# Antibody Fv mutations against a Bacillota eL8/eL30/eS12/Gadd45 domain protein

The target was a ribosomal protein eL8/eL30/eS12/Gadd45 domain-containing protein from Bacillota.

Target sequence: MERLNSKPHVVGLKQSGKAVRSGTAELAYIARDADMHVVFPFEKLCETKNIPIVYVNNMKELAKACRVDVPTAVAVLLTK

Starting Fv (chains H: and L:, each numbered sequentially; target residues take no prefix): VH: EVKLVESGGGLVQPGGSLRLACATSGFDFDDFGLSWVRQPPGKALEWLGFIAKEVLDFTTEYSASVKGRFTISRDNSQSSLYLQMNTLRAEDSATYYCAREHEEEPSIFDYWGQGTLVTVSA VL: DIVMTQSPSSLAVSAGEKVTMNCKSSQSLLVEFLGKNRLAWYQQKPGQSPKLLIYWGSTRYSGVPDRFTGSGSGTDFALTISSVQAEDLAVYYCKQSYSSITFGGGTKLEIK

The predicted pose of the binder on its target:
Amino acid sequence: MERLNSKPHVVGLKQSGKAVRSGTAELAYIARDADMHVVFPFEKLCETKNIPIVYVNNMKELAKACRVDVPTAVAVLLTK
Amino acid sequence: EVKLVESGGGLVQPGGSLRLACATSGFDFDDFGLSWVRQPPGKALEWLGFIAKEVLDFTTEYSASVKGRFTISRDNSQSSLYLQMNTLRAEDSATYYCAREHEEEPSIFDYWGQGTLVTVSA
Amino acid sequence: DIVMTQSPSSLAVSAGEKVTMNCKSSQSLLVEFLGKNRLAWYQQKPGQSPKLLIYWGSTRYSGVPDRFTGSGSGTDFALTISSVQAEDLAVYYCKQSYSSITFGGGTKLEIK
Repeated sequence: MERLNSKPHVVGLKQSGKAVRSGTAELAYIARDADMHVVFPFEKLCETKNIPIVYVNNMKELAKACRVDVPTAVAVLLTK
Repeated sequence: EVKLVESGGGLVQPGGSLRLACATSGFDFDDFGLSWVRQPPGKALEWLGFIAKEVLDFTTEYSASVKGRFTISRDNSQSSLYLQMNTLRAEDSATYYCAREHEEEPSIFDYWGQGTLVTVSA
Repeated sequence: DIVMTQSPSSLAVSAGEKVTMNCKSSQSLLVEFLGKNRLAWYQQKPGQSPKLLIYWGSTRYSGVPDRFTGSGSGTDFALTISSVQAEDLAVYYCKQSYSSITFGGGTKLEIK
């Protein structure tokens, strides 16, 4: 998660899904306590696009790493 | 006004197939996931599966009870959801509902259709 | 699968009475970080489709009367109707969305 502090990233399902689909994602983060109707499809999307996944314990930890004030289910590091 | 209307129910023999449709209006169809839920007469509701919204590449998941026999699809140009049911059994007899998943809390079903009855009988 | 058990299976009361019905899950539905339970209540009136009443265990959905209260946490949940009205005649279902989706067996409420 330290890379979220120093590298370009996007936060949330809409932006993260777009990045994975468009091929601009390097690495995906998924919070383990996120809604399964988000987690299952997002996992499958990442697998289809060969994007590695890092799981984080909960949405609060991911939000903190992304420096946002709301619970965060997913985030994505962007390629450079 | 959000609306969901199921159709395609009817009488079918065991081992047969049936395709249900759910016509939707009053919302941006591509922004919502949708679920199928069934209810045998006089019995409890059973979730069957869902199809995710566009940003999640319309991915599907199914309950164990129907996985491999039922297929969920959507036609976004017609704002319609489908359930293809194969290898039907007597225990599949039920009213079938489509339900819209809440945009921000997808596992919550905020709008439901009125249902379509499927009867599997010899 | 998470098993959802509702009790009682049915009950009948007079209008104006307070009723409480219970829903138990085979494992905790609490998302501890959020302080929220992935538990919802649905109302199904005779001949109608279900309608959402309560989500996150205790949050009323928009337009739901204040007489409906969801309570409980973890594995034990309750729906309370503080003063039952004639239009509350329905079957009430709890639903978990912590792992997959499972409904309870329902509690049928009748008005004498």

None of these antibodies was made or tested, so all structures and binding effects are predictions.

## CDR-H2, CDR-H3 and the light-chain loops

The first variant combined isoleucine in place of H:Val55, alanine in place of H:Pro106 and phenylalanine in place of L:Ile101, and the predicted consequence was weaker binding. In the parent, the valine lay against Lys14 and Gly17, the proline grazed Asp35, His37 and Val38, and L:Ile101 rested on His37. The variant had no reliable pose, so no single mutation could be blamed, and all were dropped.

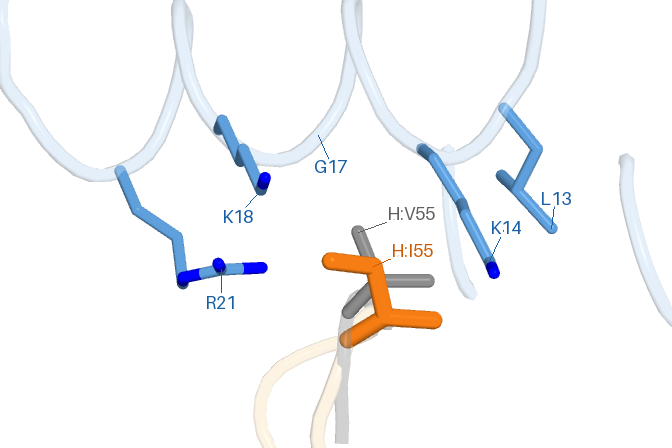
Isoleucine (orange) in place of H:Val55 (gray), with target Leu13, Lys14, Gly17, Lys18 and Arg21 (blue). Here and below, any dashes link polar atoms that lie close in one sampled model; the text counts only contacts that most of the models share.

With histidine in place of L:Phe33, the modelled complex became more stable. The phenyl ring in CDR-L1 had contacted Asn58, Lys60 and Pro71, whereas histidine touched only Asn58 but hydrogen-bonded to it. A polar partner apparently suited this loop better than broad hydrophobic contact. This became the parent.

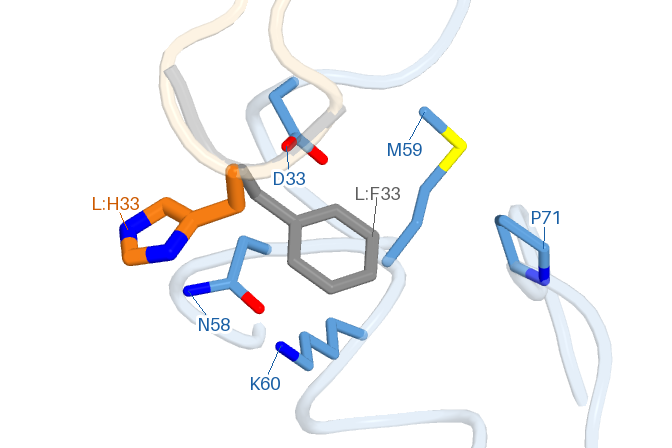
Histidine in place of L:Phe33, with Asp33, Asn58, Lys60 and Pro71.

In the variant with tryptophan in place of H:Asp57, asparagine in place of H:Ser107 and lysine in place of L:Val31, predicted binding was far weaker. The aspartate had paired with Arg21 and touched Leu45, the serine had hydrogen-bonded to Asp35, and the valine had sat against Asp33. Losing the charge pair or crowding the site could have mattered, but no dependable pose emerged to check. The parent stayed.

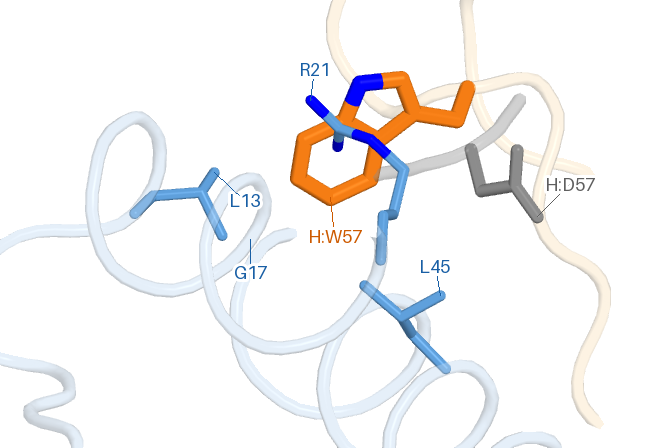
Tryptophan in place of H:Asp57, with Leu13, Gly17, Arg21 and Leu45.

Glutamine in place of H:Thr59, leucine in place of H:Ser107 and lysine in place of L:Arg38 together computed as strongly negative for binding and were discarded. The threonine had contacted Pro41 and Lys44, and the arginine had lain against Asp35 while hydrogen-bonding to the Asp33 backbone. Leucine could not supply the serine's hydroxyl bond, and lysine offered less reach than arginine, but the model was too uncertain to separate these effects.

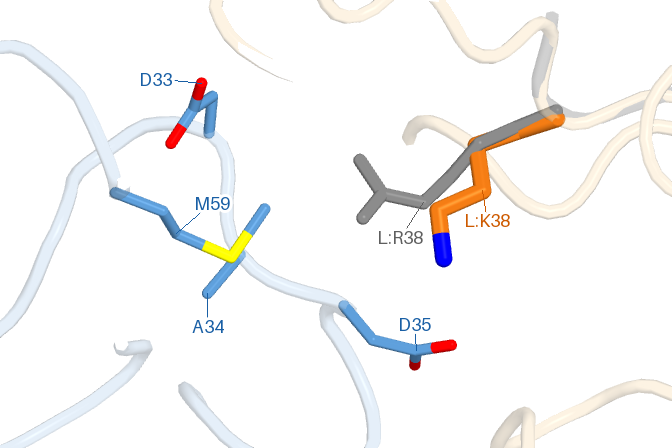
Lysine in place of L:Arg38, overlaid on the parent's pose, with Asp33, Ala34, Asp35 and Met59.

Glutamate in place of H:Val55 gave a much poorer predicted interface, with no trustworthy pose, and was rejected. Valine had covered Leu13, Lys14 and Gly17. Despite the nearby lysine, this helix face probably needed a nonpolar partner, since pressing a carboxylate against it would cost hydration.

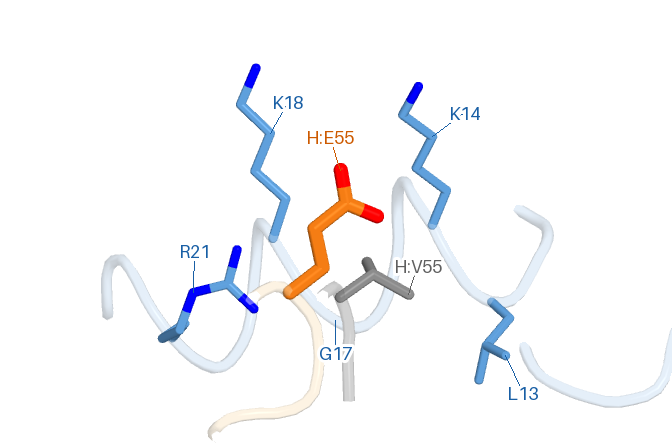
Glutamate in place of H:Val55, with Leu13, Lys14, Gly17, Lys18 and Arg21.

## The light-chain edge and the CDR-H2 tip

Proline in place of L:Tyr98 was predicted to reduce affinity. Both residues only brushed Met36. Elsewhere, H:Ser107 gained a hydrogen bond to His37, while the contacts of H:Asp57 with Leu45 and L:Leu34 with Met59 disappeared. Proline may have acted indirectly by constraining the CDR-L3 backbone. Tyrosine stayed.

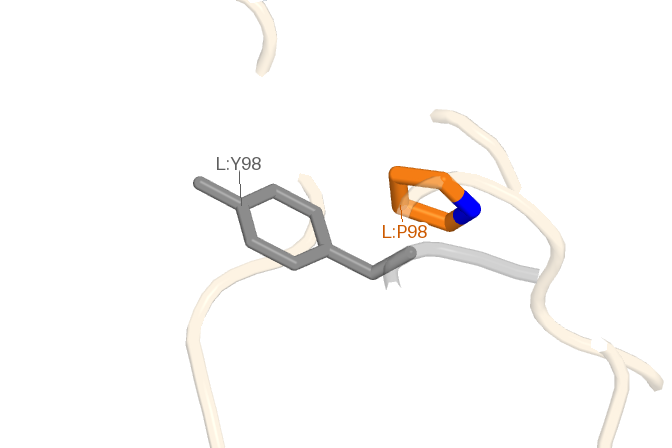
Proline in place of L:Tyr98, with no target residue close enough to draw.

The predicted consequence of serine in place of L:His33 was much stronger binding. Serine still touched Asn58, but its hydrogen bond went to Asp33 instead, and H:Ser107 picked one up with His37. A small hydroxyl donor plausibly fitted beside the carboxylate better than either ring had. This became the parent.

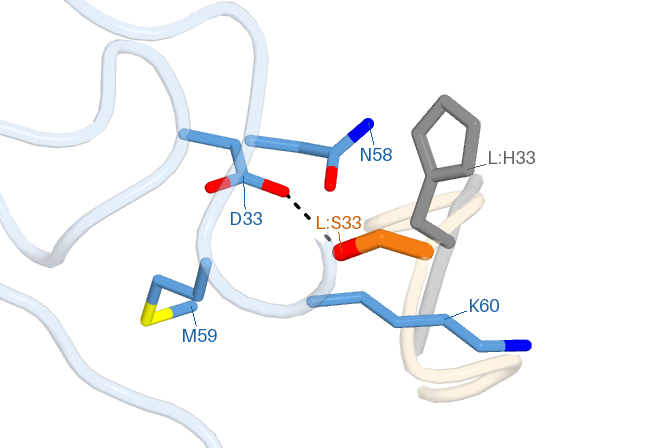
Serine in place of L:His33, with Asp33, Asn58, Met59 and Lys60.

Given isoleucine in place of H:Val55, glutamate in place of H:Asp57 and tyrosine in place of L:Ser97, the complex was expected to be more stable. Position 55 shifted from Leu13, Lys14 and Gly17 to Gly17 and Lys18. The longer glutamate kept the Arg21 salt bridge and Leu45 contact and also paired with Lys49, while tyrosine, like serine, only skimmed Asp35. Nearby, H:Ser107 traded its His37 bond for a backbone bond to Asp35, and L:Arg38 lost its hold on Asp35. The extra salt bridge was a plausible contributor, though not isolated. All three were kept, including the isoleucine that had been part of the weaker first variant.

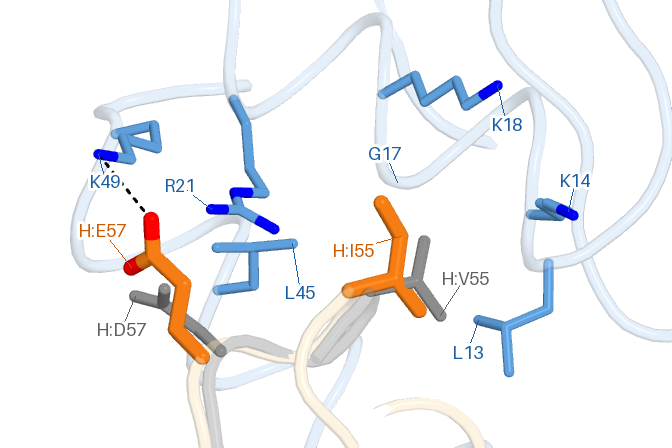
Isoleucine in place of H:Val55 and glutamate in place of H:Asp57, with Gly17, Lys18, Arg21, Leu45 and Lys49.

In the variant with glutamine in place of L:Tyr98, modelled binding was about as strong as the parent's. The faint Met36 contact vanished, and contacts around Asp35 and His37 reshuffled. The ring therefore seemed dispensable, consistent with the earlier proline acting through the backbone. The parent was retained.

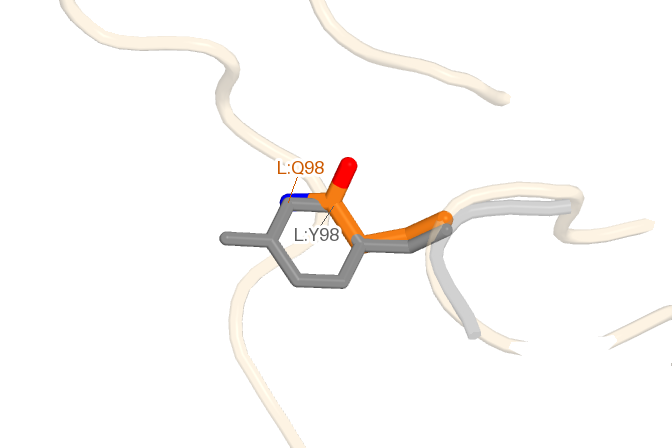
Glutamine in place of L:Tyr98, with no target residue in drawing range.

Leucine in place of H:Lys53, isoleucine in place of L:Val31 and alanine in place of L:Leu34 computed as roughly flat for binding and were not kept. Position 53 lost its marginal touch on Leu13, position 31 stayed on Asp33, and position 34 exchanged Met59 and Pro71 for Asp33. H:Asp31 gained a salt bridge to Lys14 while H:Glu57 lost both of its own, so gains and losses may have cancelled.

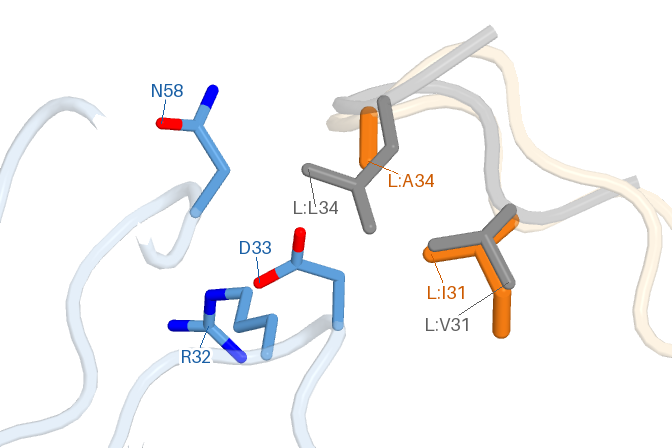
Alanine in place of L:Leu34 and isoleucine in place of L:Val31, with the parent overlaid on the new pose, beside Arg32, Asp33 and Asn58.

## Heavy-chain contacts with the helices and Asp35

Isoleucine in place of H:Lys53, methionine in place of H:Leu56 and leucine in place of H:Phe109 gave a better predicted interface. Where lysine had scarcely reached Leu13, isoleucine settled against Lys14. Methionine kept leucine's contacts with Leu13, Pro41 and Phe42 and added Leu45, while neither residue at 109 made lasting target contact. Lys14 also gained contact with H:Ile55 and salt bridges to H:Asp31 and H:Glu103, although H:Glu57 lost Arg21. Removing a positive charge near Lys14 and covering more hydrophobic surface may both have helped. The set became the parent.

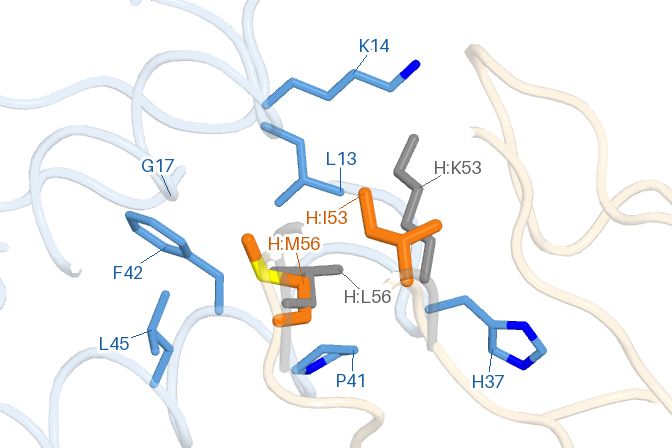
Methionine in place of H:Leu56 and isoleucine in place of H:Lys53, with Leu13, Lys14, Pro41, Phe42 and Leu45.

Alanine in place of H:Ser107 lowered predicted affinity and was dropped. It kept the backbone hydrogen bond to Asp35 and touched His37, but the side-chain bond to Asp35 was gone, as was the contact between H:Pro106 and His37. That pointed to a real role for the hydroxyl.

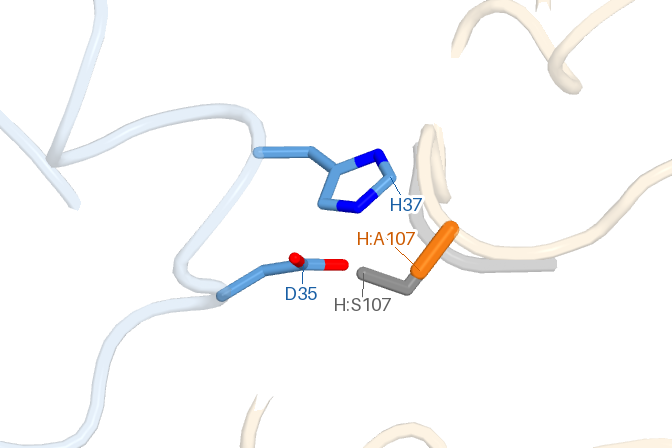
Alanine in place of H:Ser107, with Asp35 and His37.

Leucine in place of H:Ile55 was predicted to leave binding about unchanged. It covered the same Lys14, Gly17 and Lys18 and added a backbone hydrogen bond to Arg21, while H:Asp31 and H:Ile53 lost Lys14. Either aliphatic shape seemed acceptable, and isoleucine stayed.

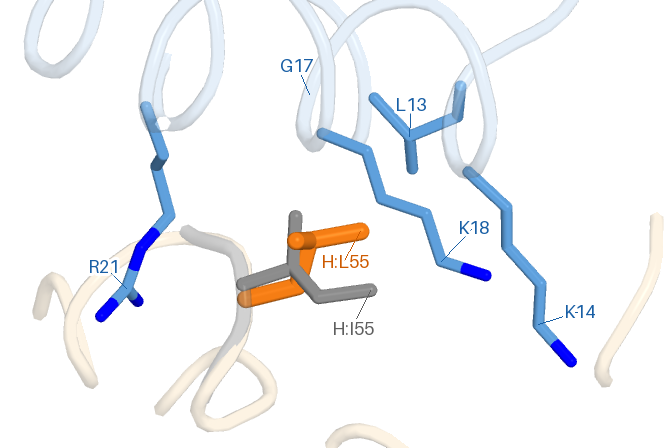
Leucine in place of H:Ile55, with Lys14, Gly17, Lys18 and Arg21.

With arginine in place of H:Ser107, the modelled complex was far less stable and had no credible pose. Although arginine could in principle pair with Asp35, it was probably too bulky where serine had bonded through both backbone and side chain. Serine stayed.

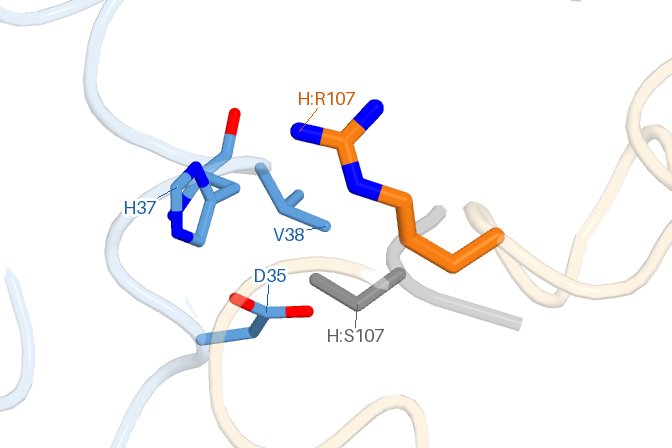
Arginine in place of H:Ser107, with Asp35, His37 and Val38.

In the variant with isoleucine in place of H:Thr59, predicted binding roughly matched the parent's. Isoleucine kept threonine's contacts with Phe40, Pro41 and Lys44 and added Leu45, and H:Glu57 regained its Arg21 salt bridge. The contacts did not explain why this brought no gain, and threonine was retained.

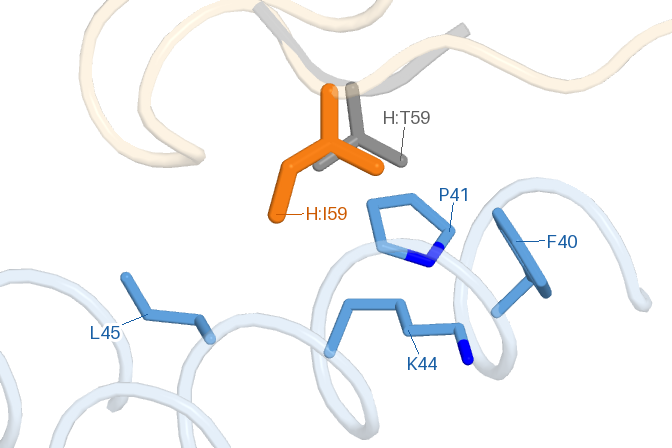
Isoleucine in place of H:Thr59, with Phe40, Pro41, Lys44 and Leu45.

## The overall interface

The best design carried H:Ile53, H:Ile55, H:Met56, H:Glu57, H:Leu109, L:Ser33 and L:Tyr97. It had a confidently modelled interface and was predicted to bind far better than the start.

Final Fv: VH: EVKLVESGGGLVQPGGSLRLACATSGFDFDDFGLSWVRQPPGKALEWLGFIAIEIMEFTTEYSASVKGRFTISRDNSQSSLYLQMNTLRAEDSATYYCAREHEEEPSILDYWGQGTLVTVSA VL: DIVMTQSPSSLAVSAGEKVTMNCKSSQSLLVESLGKNRLAWYQQKPGQSPKLLIYWGSTRYSGVPDRFTGSGSGTDFALTISSVQAEDLAVYYCKQYYSSITFGGGTKLEIK

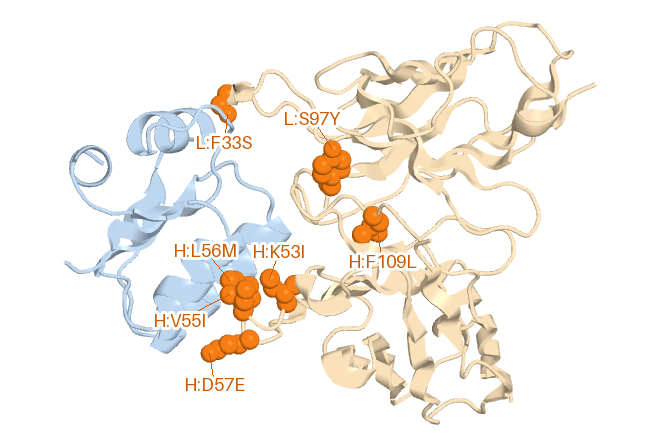
The final complex, with the target pale blue, the Fv pale orange and side chains that differ from the start as orange spheres.

The predictions favored nonpolar CDR-H2 side chains against the helices: isoleucine or leucine at H:55 over Lys14, Gly17 and Lys18, and threonine or isoleucine at H:59 beside Pro41. H:Ile53 on Lys14 and H:Met56 across Leu13, Pro41, Phe42 and Leu45 fitted that pattern, though they were only tried together. Acidic residues bordered this patch, with H:Asp31 and H:Glu103 pairing with Lys14, and H:Glu57 with Lys49. His37 was held by the unmutated H:Trp47, H:Phe50 and H:Glu101.

At the acidic loop, the clearest predicted preference was for small hydroxyl donors, L:Ser33 for Asp33 and H:Ser107 for Asp35, alongside the bond from L:Arg38 to the Asp33 backbone. The predictions argued against glutamate at H:55, a ring at L:33, proline at L:98, and either added bulk or loss of the hydroxyl at H:107.